Engineer: The target is the transcriptional regulator YqjI from Bacillota, possibly one domain of it: MAKKSFYKIEMLFLKILEKEDCYGYQLTQSIQDITNGQIKIAEGTMYPILYKLQDQGYISDRQVKVGKRQTRVYYHLEPAGKEYLSQLTHDYYQMVNYPSHAVQ

The starting design is a 71-residue minibinder: MSFVMQVLKRLGEIAEKEESFELDALVFYIHIMHLAKSMSEKELRKAIVEFLEEFKDEYPAVEKVIEFVKQ

Predicted structure:
Amino acid sequence: MAKKSFYKIEMLFLKILEKEDCYGYQLTQSIQDITNGQIKIAEGTMYPILYKLQDQGYISDRQVKVGKRQTRVYYHLEPAGKEYLSQLTHDYYQMVNYPSHAVQ
Amino acid sequence: MSFVMQVLKRLGEIAEKEESFELDALVFYIHIMHLAKSMSEKELRKAIVEFLEEFKDEYPAVEKVIEFVKQ
């Protein structure tokens, strides 16, 4: 049996950022690629999650000019965020490998 | 298209109409792909139904996907 909080969605965003700093479009594209094009996450759904992670100190941002009149906000995984990702990863695998413990 | 991808497609269609379901559909995909590594299709169908049952009160449209999996 699985609960809807069984996998924390923050784990996915942090895993993507662990590989490289990303701006918002890159994050949505990575999620779409992972799901073979079947799941699209609206930016309006994604940014509240990123803002919460940033407020908690798990990620940071920086502005990068990408043209004469365009800037992008890149997100970066901080050391505290790496620790949080490790904890989320551990909790997930503990639940999937020991379902009697997770179900309680 | 594989069985799992057919299920995912139907969940994606719900997410297009109910934006709040986008994250739950993503969680479903990641979890089911993990289980598929070690389960037969028959076992996987049961696990999928069990997982989706937790969402049907919040997302009634999920019931049609559950029916698809059970056939």
């Amino acid at each position: 049996m699985a609960k809807k909080s069984f996998y924390k969605i923050e784990m996915l965003f942090l895993k993507i950022l662990e590989k490289e700093d990303c701006y918002g479009y890159q994050l949505t594209q990575s999620i779409q690629d992972i799901t073979n094009g079947q799941i699209k996450i609206a930016e309006g759904t994604m940014y509240p999650i990123l803002y919460k992670l940033q407020d908690q100190g798990y990620i940071s941002d920086r502005q990068v000019k990408v043209g004469k009149r365009q800037t992008r906000v890149y997100y970066h995984l901080e050391p505290a965020g790496k620790e949080y990702l490790s904890q989320l990863t551990h909790d997930y695998y503990q639940m999937v490998n020991y379902p009697s413990h997770a179900v309680q | 298209m594989s069985f799992v991808m057919q299920v995912l497609k139907r969940l994606g269609e719900i997410a297009e109409k109910e934006e709040s379901f986008e994250l739950d559909a993503l969680v479903f995909y990641i979890h089911i792909m993990h289980l598929a590594k070690s389960m037969s299709e028959k076992e996987l169908r049961k696990a999928i139904v069990e997982f989706l049952e937790e969402f049907k009160d919040e997302y009634p449209a999920v019931e049609k996907v559950i029916e698809f999996v059970k056939q």

Where does it sit?

Analyst: Mainly, its second helix lies against the target's Ile9, Leu12, Ile31 and Ile34, reaching the loops around Tyr7 and Ile39 and the helix bearing Val96. All structures and outcomes here are computed, not measured.

Engineer: What happens to binding in the E19D, L26F variant?

Analyst: It likely goes down. In the parent, meaning the best design so far, binder Glu19 hydrogen-bonds to target Thr45, and binder Leu26 nestles against target Ile9, Leu12 and Ile31. The variant cannot be placed reliably. Aspartate may fall short, or phenylalanine may crowd the patch.

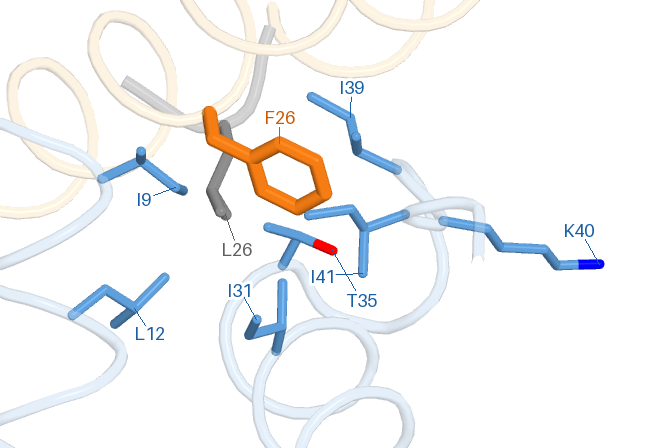
L26F, with the old side chain gray, the new one orange, and target residues including Ile9, Leu12 and Ile31 blue. Each close-up shows one of several predicted models, with close polar atoms joined by dashes; the text goes by what most predictions agree on, which may be fewer bonds.

Engineer: Is the binder worse than the parent after E22Q?

Analyst: No, it is predicted to bind better, and becomes the parent. Binder residue 22 trades a hydrogen bond to target Thr45 for one to the Lys40 backbone, keeping its bond to the Ala42 backbone. An amide can donate as well as accept hydrogen bonds, which may suit this loop.

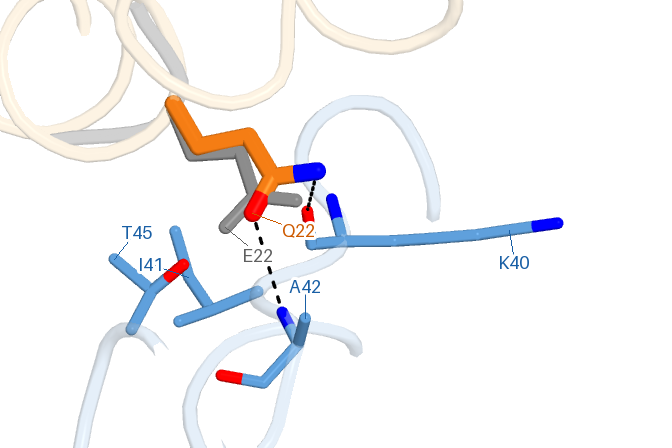
E22Q beside target Lys40, Ile41, Ala42 and Thr45.

Engineer: Does I30V strengthen or weaken the complex?

Analyst: Neither, in the prediction, so the binder keeps Ile30. Both side chains touch target Tyr7, suggesting that isoleucine's extra carbon adds little.

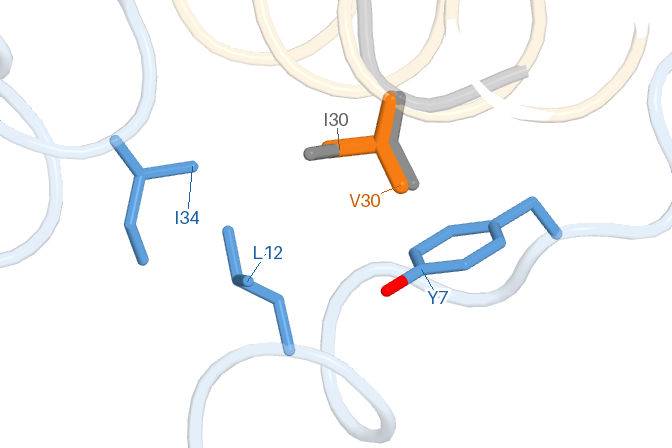
I30V near target Tyr7, Leu12 and Ile34.

Engineer: Do I30M and E50N raise, lower or preserve binding?

Analyst: They raise predicted binding, and both carry forward. Binder Met30 reaches beyond target Tyr7 to Leu12 and Ile34, while binder residue 50 has no lasting contact either way. Methionine's flexible reach is a plausible reason, though neither mutation is isolated.

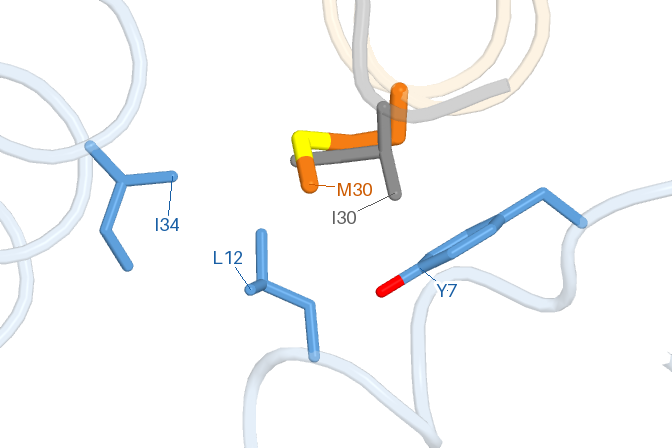
I30M near target Tyr7, Leu12 and Ile34.

Engineer: How do E16Q and L23D alter recognition of the target?

Analyst: Predicted recognition worsens sharply, leaving no dependable placement. Binder Glu16 has no regular partner, but binder Leu23 rests against target Ile41, Thr45 and Ile49. Burying a charge on that largely nonpolar surface is probably costly.

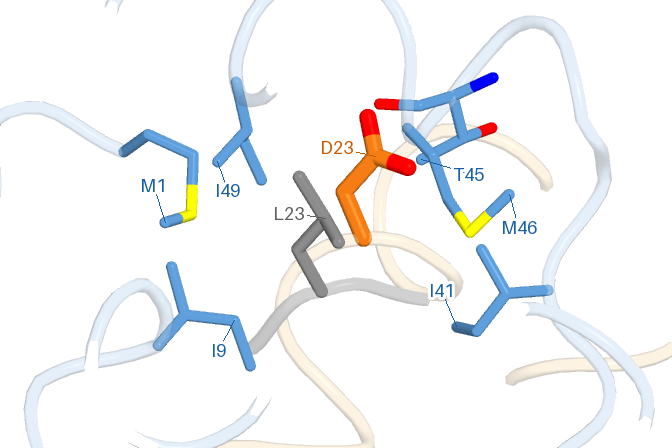
L23D overlaid on the parent's pose, near target Ile41, Thr45 and Ile49.

Engineer: Would one expect the Q22W, M30V variant to bind less well than the parent?

Analyst: Yes, weaker binding is expected. Binder Trp22 lies along target Gln38 through Ile41 without glutamine's backbone hydrogen bonds, and binder Val30 no longer reaches target Leu12 or Ile34. Either loss could matter.

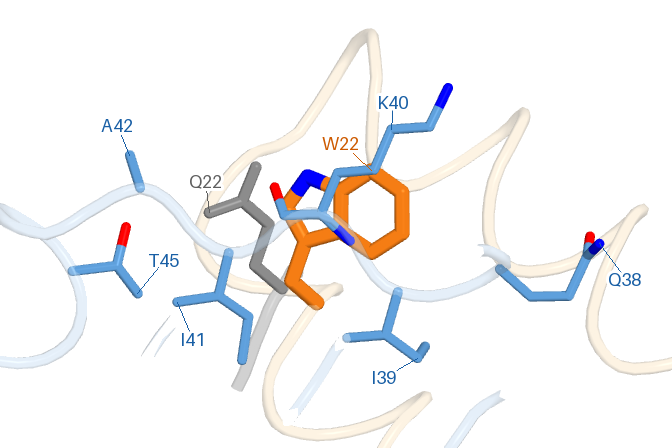
Q22W beside target Gln38 through Ala42 and Thr45.

Engineer: What happens to binding with L23W and Y29L?

Analyst: It likely goes down. Binder Trp23 touches more of the target, including Phe13 and Met46, but binder Leu29 loses tyrosine's hydrogen bonds to target Asn36 and the Thr35 backbone. Binder Leu26 and Met30 also shed contacts, so the large ring may shift the helix.

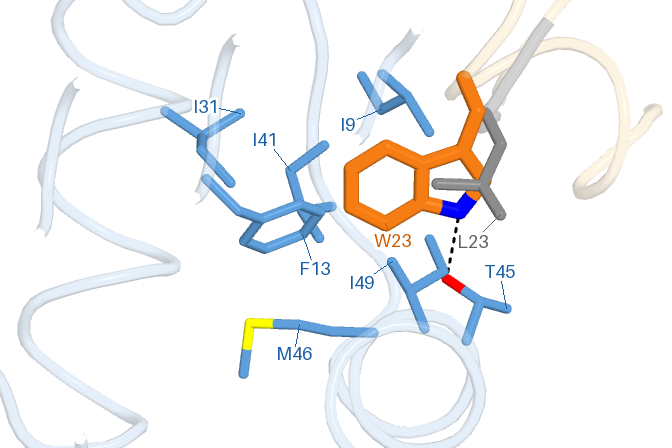
L23W among target Ile9, Phe13, Thr45 and Met46.

Engineer: Is the binder worse after M30F?

Analyst: Yes, it is predicted to bind worse. Binder Phe30 keeps target Tyr7, Leu12 and Ile34 and adds Thr35, so the contacts don't explain the drop. A rigid ring may fit less comfortably than methionine.

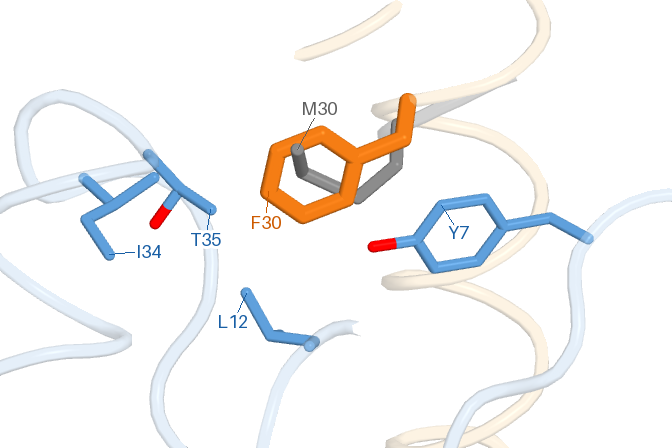
M30F near target Tyr7, Leu12, Ile34 and Thr35.

Engineer: Do F28I and F55Y strengthen or weaken the complex?

Analyst: They strengthen the modelled complex, and both are kept. Binder residue 28 makes no consistent target contact before or after, and binder Tyr55 only grazes target Lys3 and Ser5, where phenylalanine has no steady partner. That leaves the gain largely unexplained.

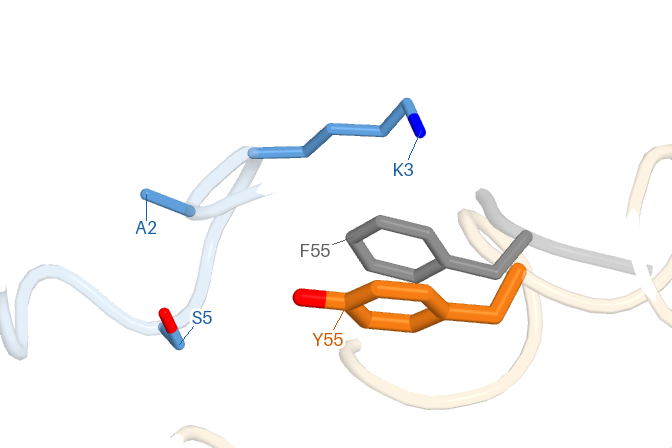
F55Y near target Ala2, Lys3 and Ser5.

Engineer: Do M30N and Y55W raise, lower or preserve binding?

Analyst: They lower predicted binding greatly, with no reliable arrangement. Short, polar asparagine probably cannot replace binder Met30 against target Tyr7, Leu12 and Ile34, although tryptophan at the interface's edge may share the blame.

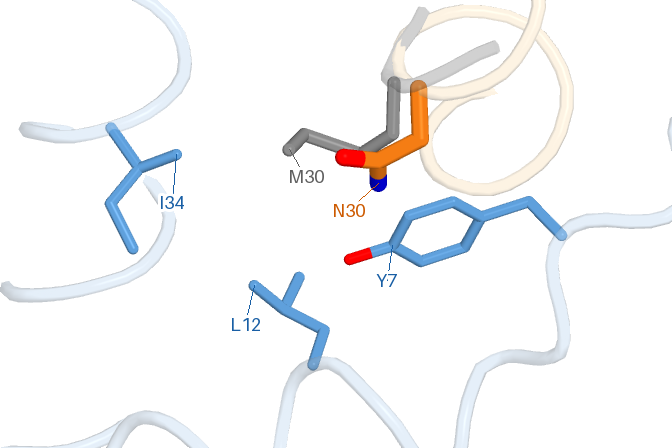
M30N overlaid on the parent's pose, near target Tyr7, Leu12 and Ile34.

Engineer: How do L8R and L26K alter recognition?

Analyst: Computed recognition is far worse, and the binder's position becomes uncertain. In the parent, Leu8 just brushes target Gln38, whereas binder Leu26 sits among target Ile9, Leu12, Ile31, Ile39 and Ile41. Lysine's charge likely suits that hydrophobic cluster poorly.

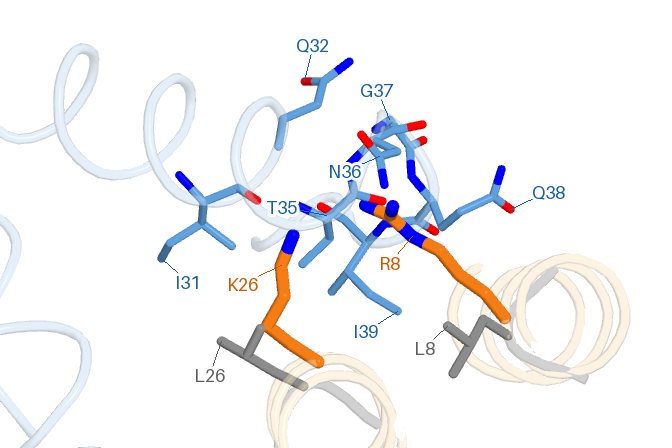
L26K and L8R overlaid on the parent's pose, near target Ile31, Gln38 and Ile39.

Engineer: Would one expect L23A to bind less well than the parent?

Analyst: No, better binding is expected, and it becomes the parent. Binder Ala23 gives up leucine's packing against target Thr45 and Ile49, only skimming Ile9 and Thr45, while binder Glu19 gains contact with target Ala42. A small side chain may let the helix settle better.

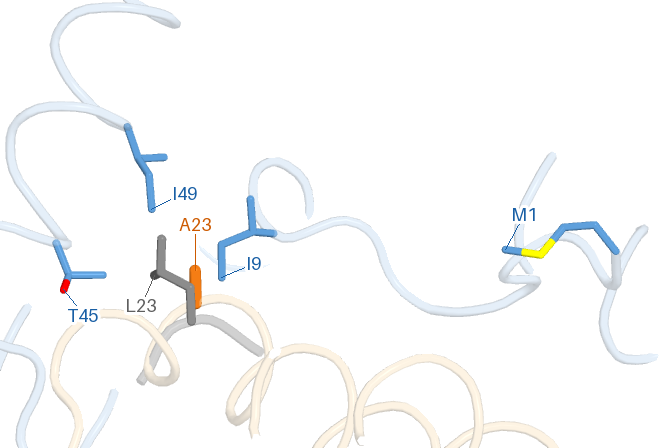
L23A near target Ile9, Thr45 and Ile49.

Engineer: What happens to binding with Q22F and L26F?

Analyst: It likely falls steeply, and no trustworthy pose emerges. Phenylalanine cannot reproduce binder Gln22's hydrogen bonds to target Thr45 and the Lys40 and Ala42 backbone. It may also overfill binder Leu26's hydrophobic niche, though L26F never appears alone.

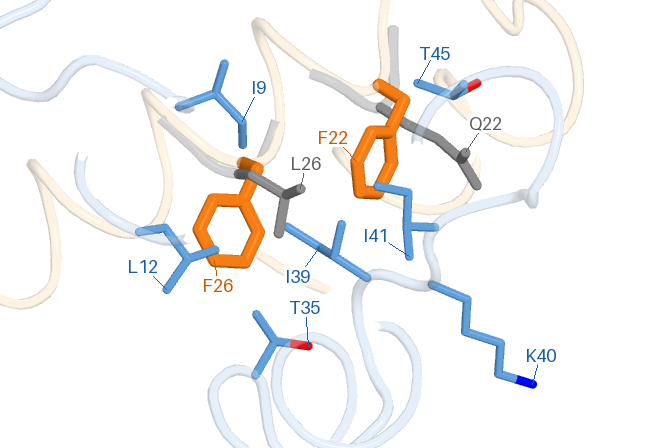
L26F and Q22F near target Ile9, Leu12, Lys40 and Thr45.

Engineer: Is the binder worse after Y29A and H31N?

Analyst: No, predicted binding is about the same, so the parent stays. Binder Ala29 loses hydrogen bonds to target Thr35 and Asn36, perhaps offset as binder Leu8 and Ala25 meet target Gln38 and Ile39. Binder Asn31 loses histidine's packing but still hydrogen-bonds to target Tyr92.

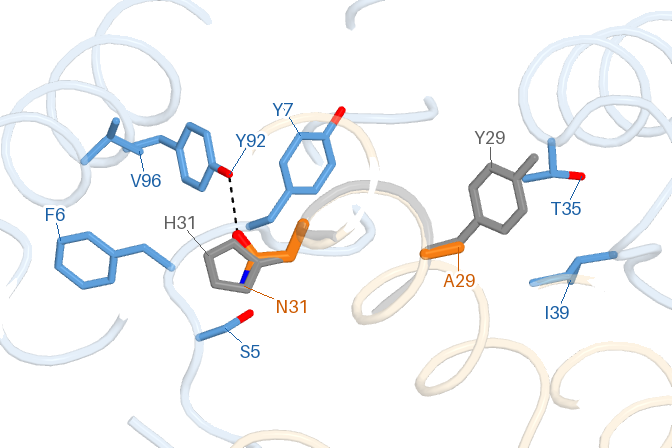
H31N and Y29A near target Phe6, Thr35, Ile39 and Tyr92.

Engineer: Do H31W and H34L strengthen or weaken the complex?

Analyst: They greatly weaken the modelled complex. Binder Trp31 touches target Tyr7 instead of Phe6 and Tyr92, losing the Tyr92 hydrogen bond. Binder Leu34 swaps target Tyr93 for Met95. This region may need a polar partner.

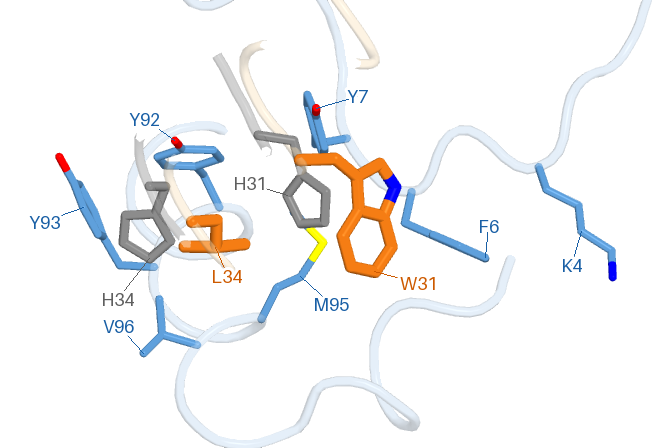
H34L and H31W near target Tyr7, Tyr92, Tyr93 and Met95.

Engineer: Do A23L and H31M raise, lower or preserve binding?

Analyst: They lower predicted binding by a wide margin. Binder Leu23 again meets target Thr45 and Ile49, reversing a favorable mutation. Binder Met31 keeps target Phe6 but loses its packing and hydrogen bond with Tyr92, which probably adds to the cost.

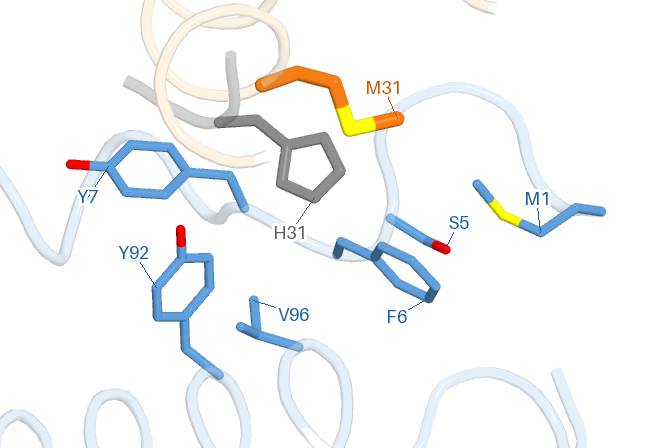
H31M near target Phe6, Tyr7 and Tyr92.

Engineer: How do Y29A and N50E alter recognition?

Analyst: Predicted recognition improves, and both are kept. Binder Ala29 again drops tyrosine's hydrogen bonds, while binder Leu8 gains target Thr35 and Gln38, and binder Ala25 gains target Ile39. Binder residue 50 still has no steady partner. Because Y29A with H31N is neutral, the difference may lie in the binder's His31, its Glu50, or both.

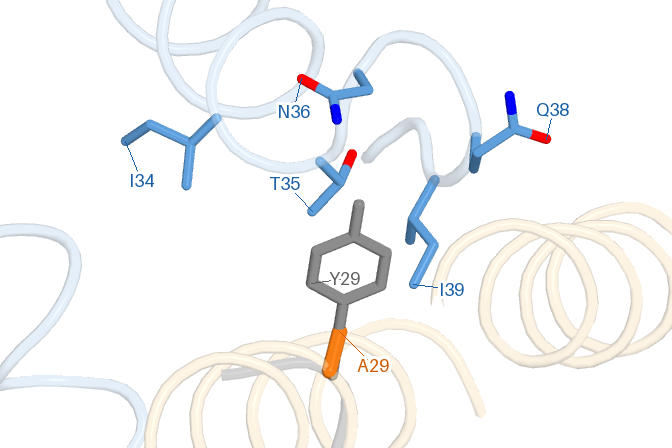
Y29A near target Thr35, Asn36, Gln38 and Ile39.

Engineer: Which design is best overall?

Analyst: That last variant, predicted to bind far better than the start. It carries E22Q, L23A, F28I, Y29A, I30M and F55Y, with position 50 back to glutamate: MSFVMQVLKRLGEIAEKEESFQADALVIAMHIMHLAKSMSEKELRKAIVEFLEEYKDEYPAVEKVIEFVKQ

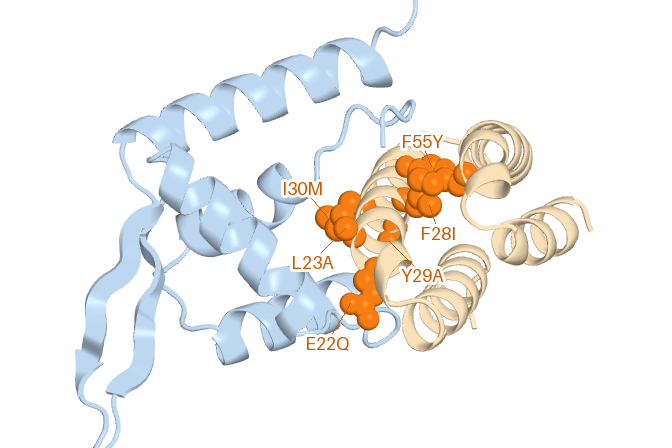
The final complex, with the target pale blue, the binder pale orange, and side chains that differ from the start as orange spheres.

Engineer: What does this target want from a binder?

Analyst: The predictions favor a helix with a nonpolar middle and polar flanks. In the middle, binder Leu26 and flexible Met30 cover the hydrophobic patch around target Leu12. On one flank, binder Gln22 offers an amide to the target's loop backbone. On the other, binder His31 hydrogen-bonds to target Tyr92, and binder His34 lies against target Tyr92, Tyr93 and Val96.

They also favor alanine at binder position 23 and accept it at 29. They disfavor aromatic rings at binder positions 22, 23, 26 and 30, charge at 23 or 26, asparagine at 30, and losing the hydrogen bond at 31, although most of those warnings rest on paired mutations.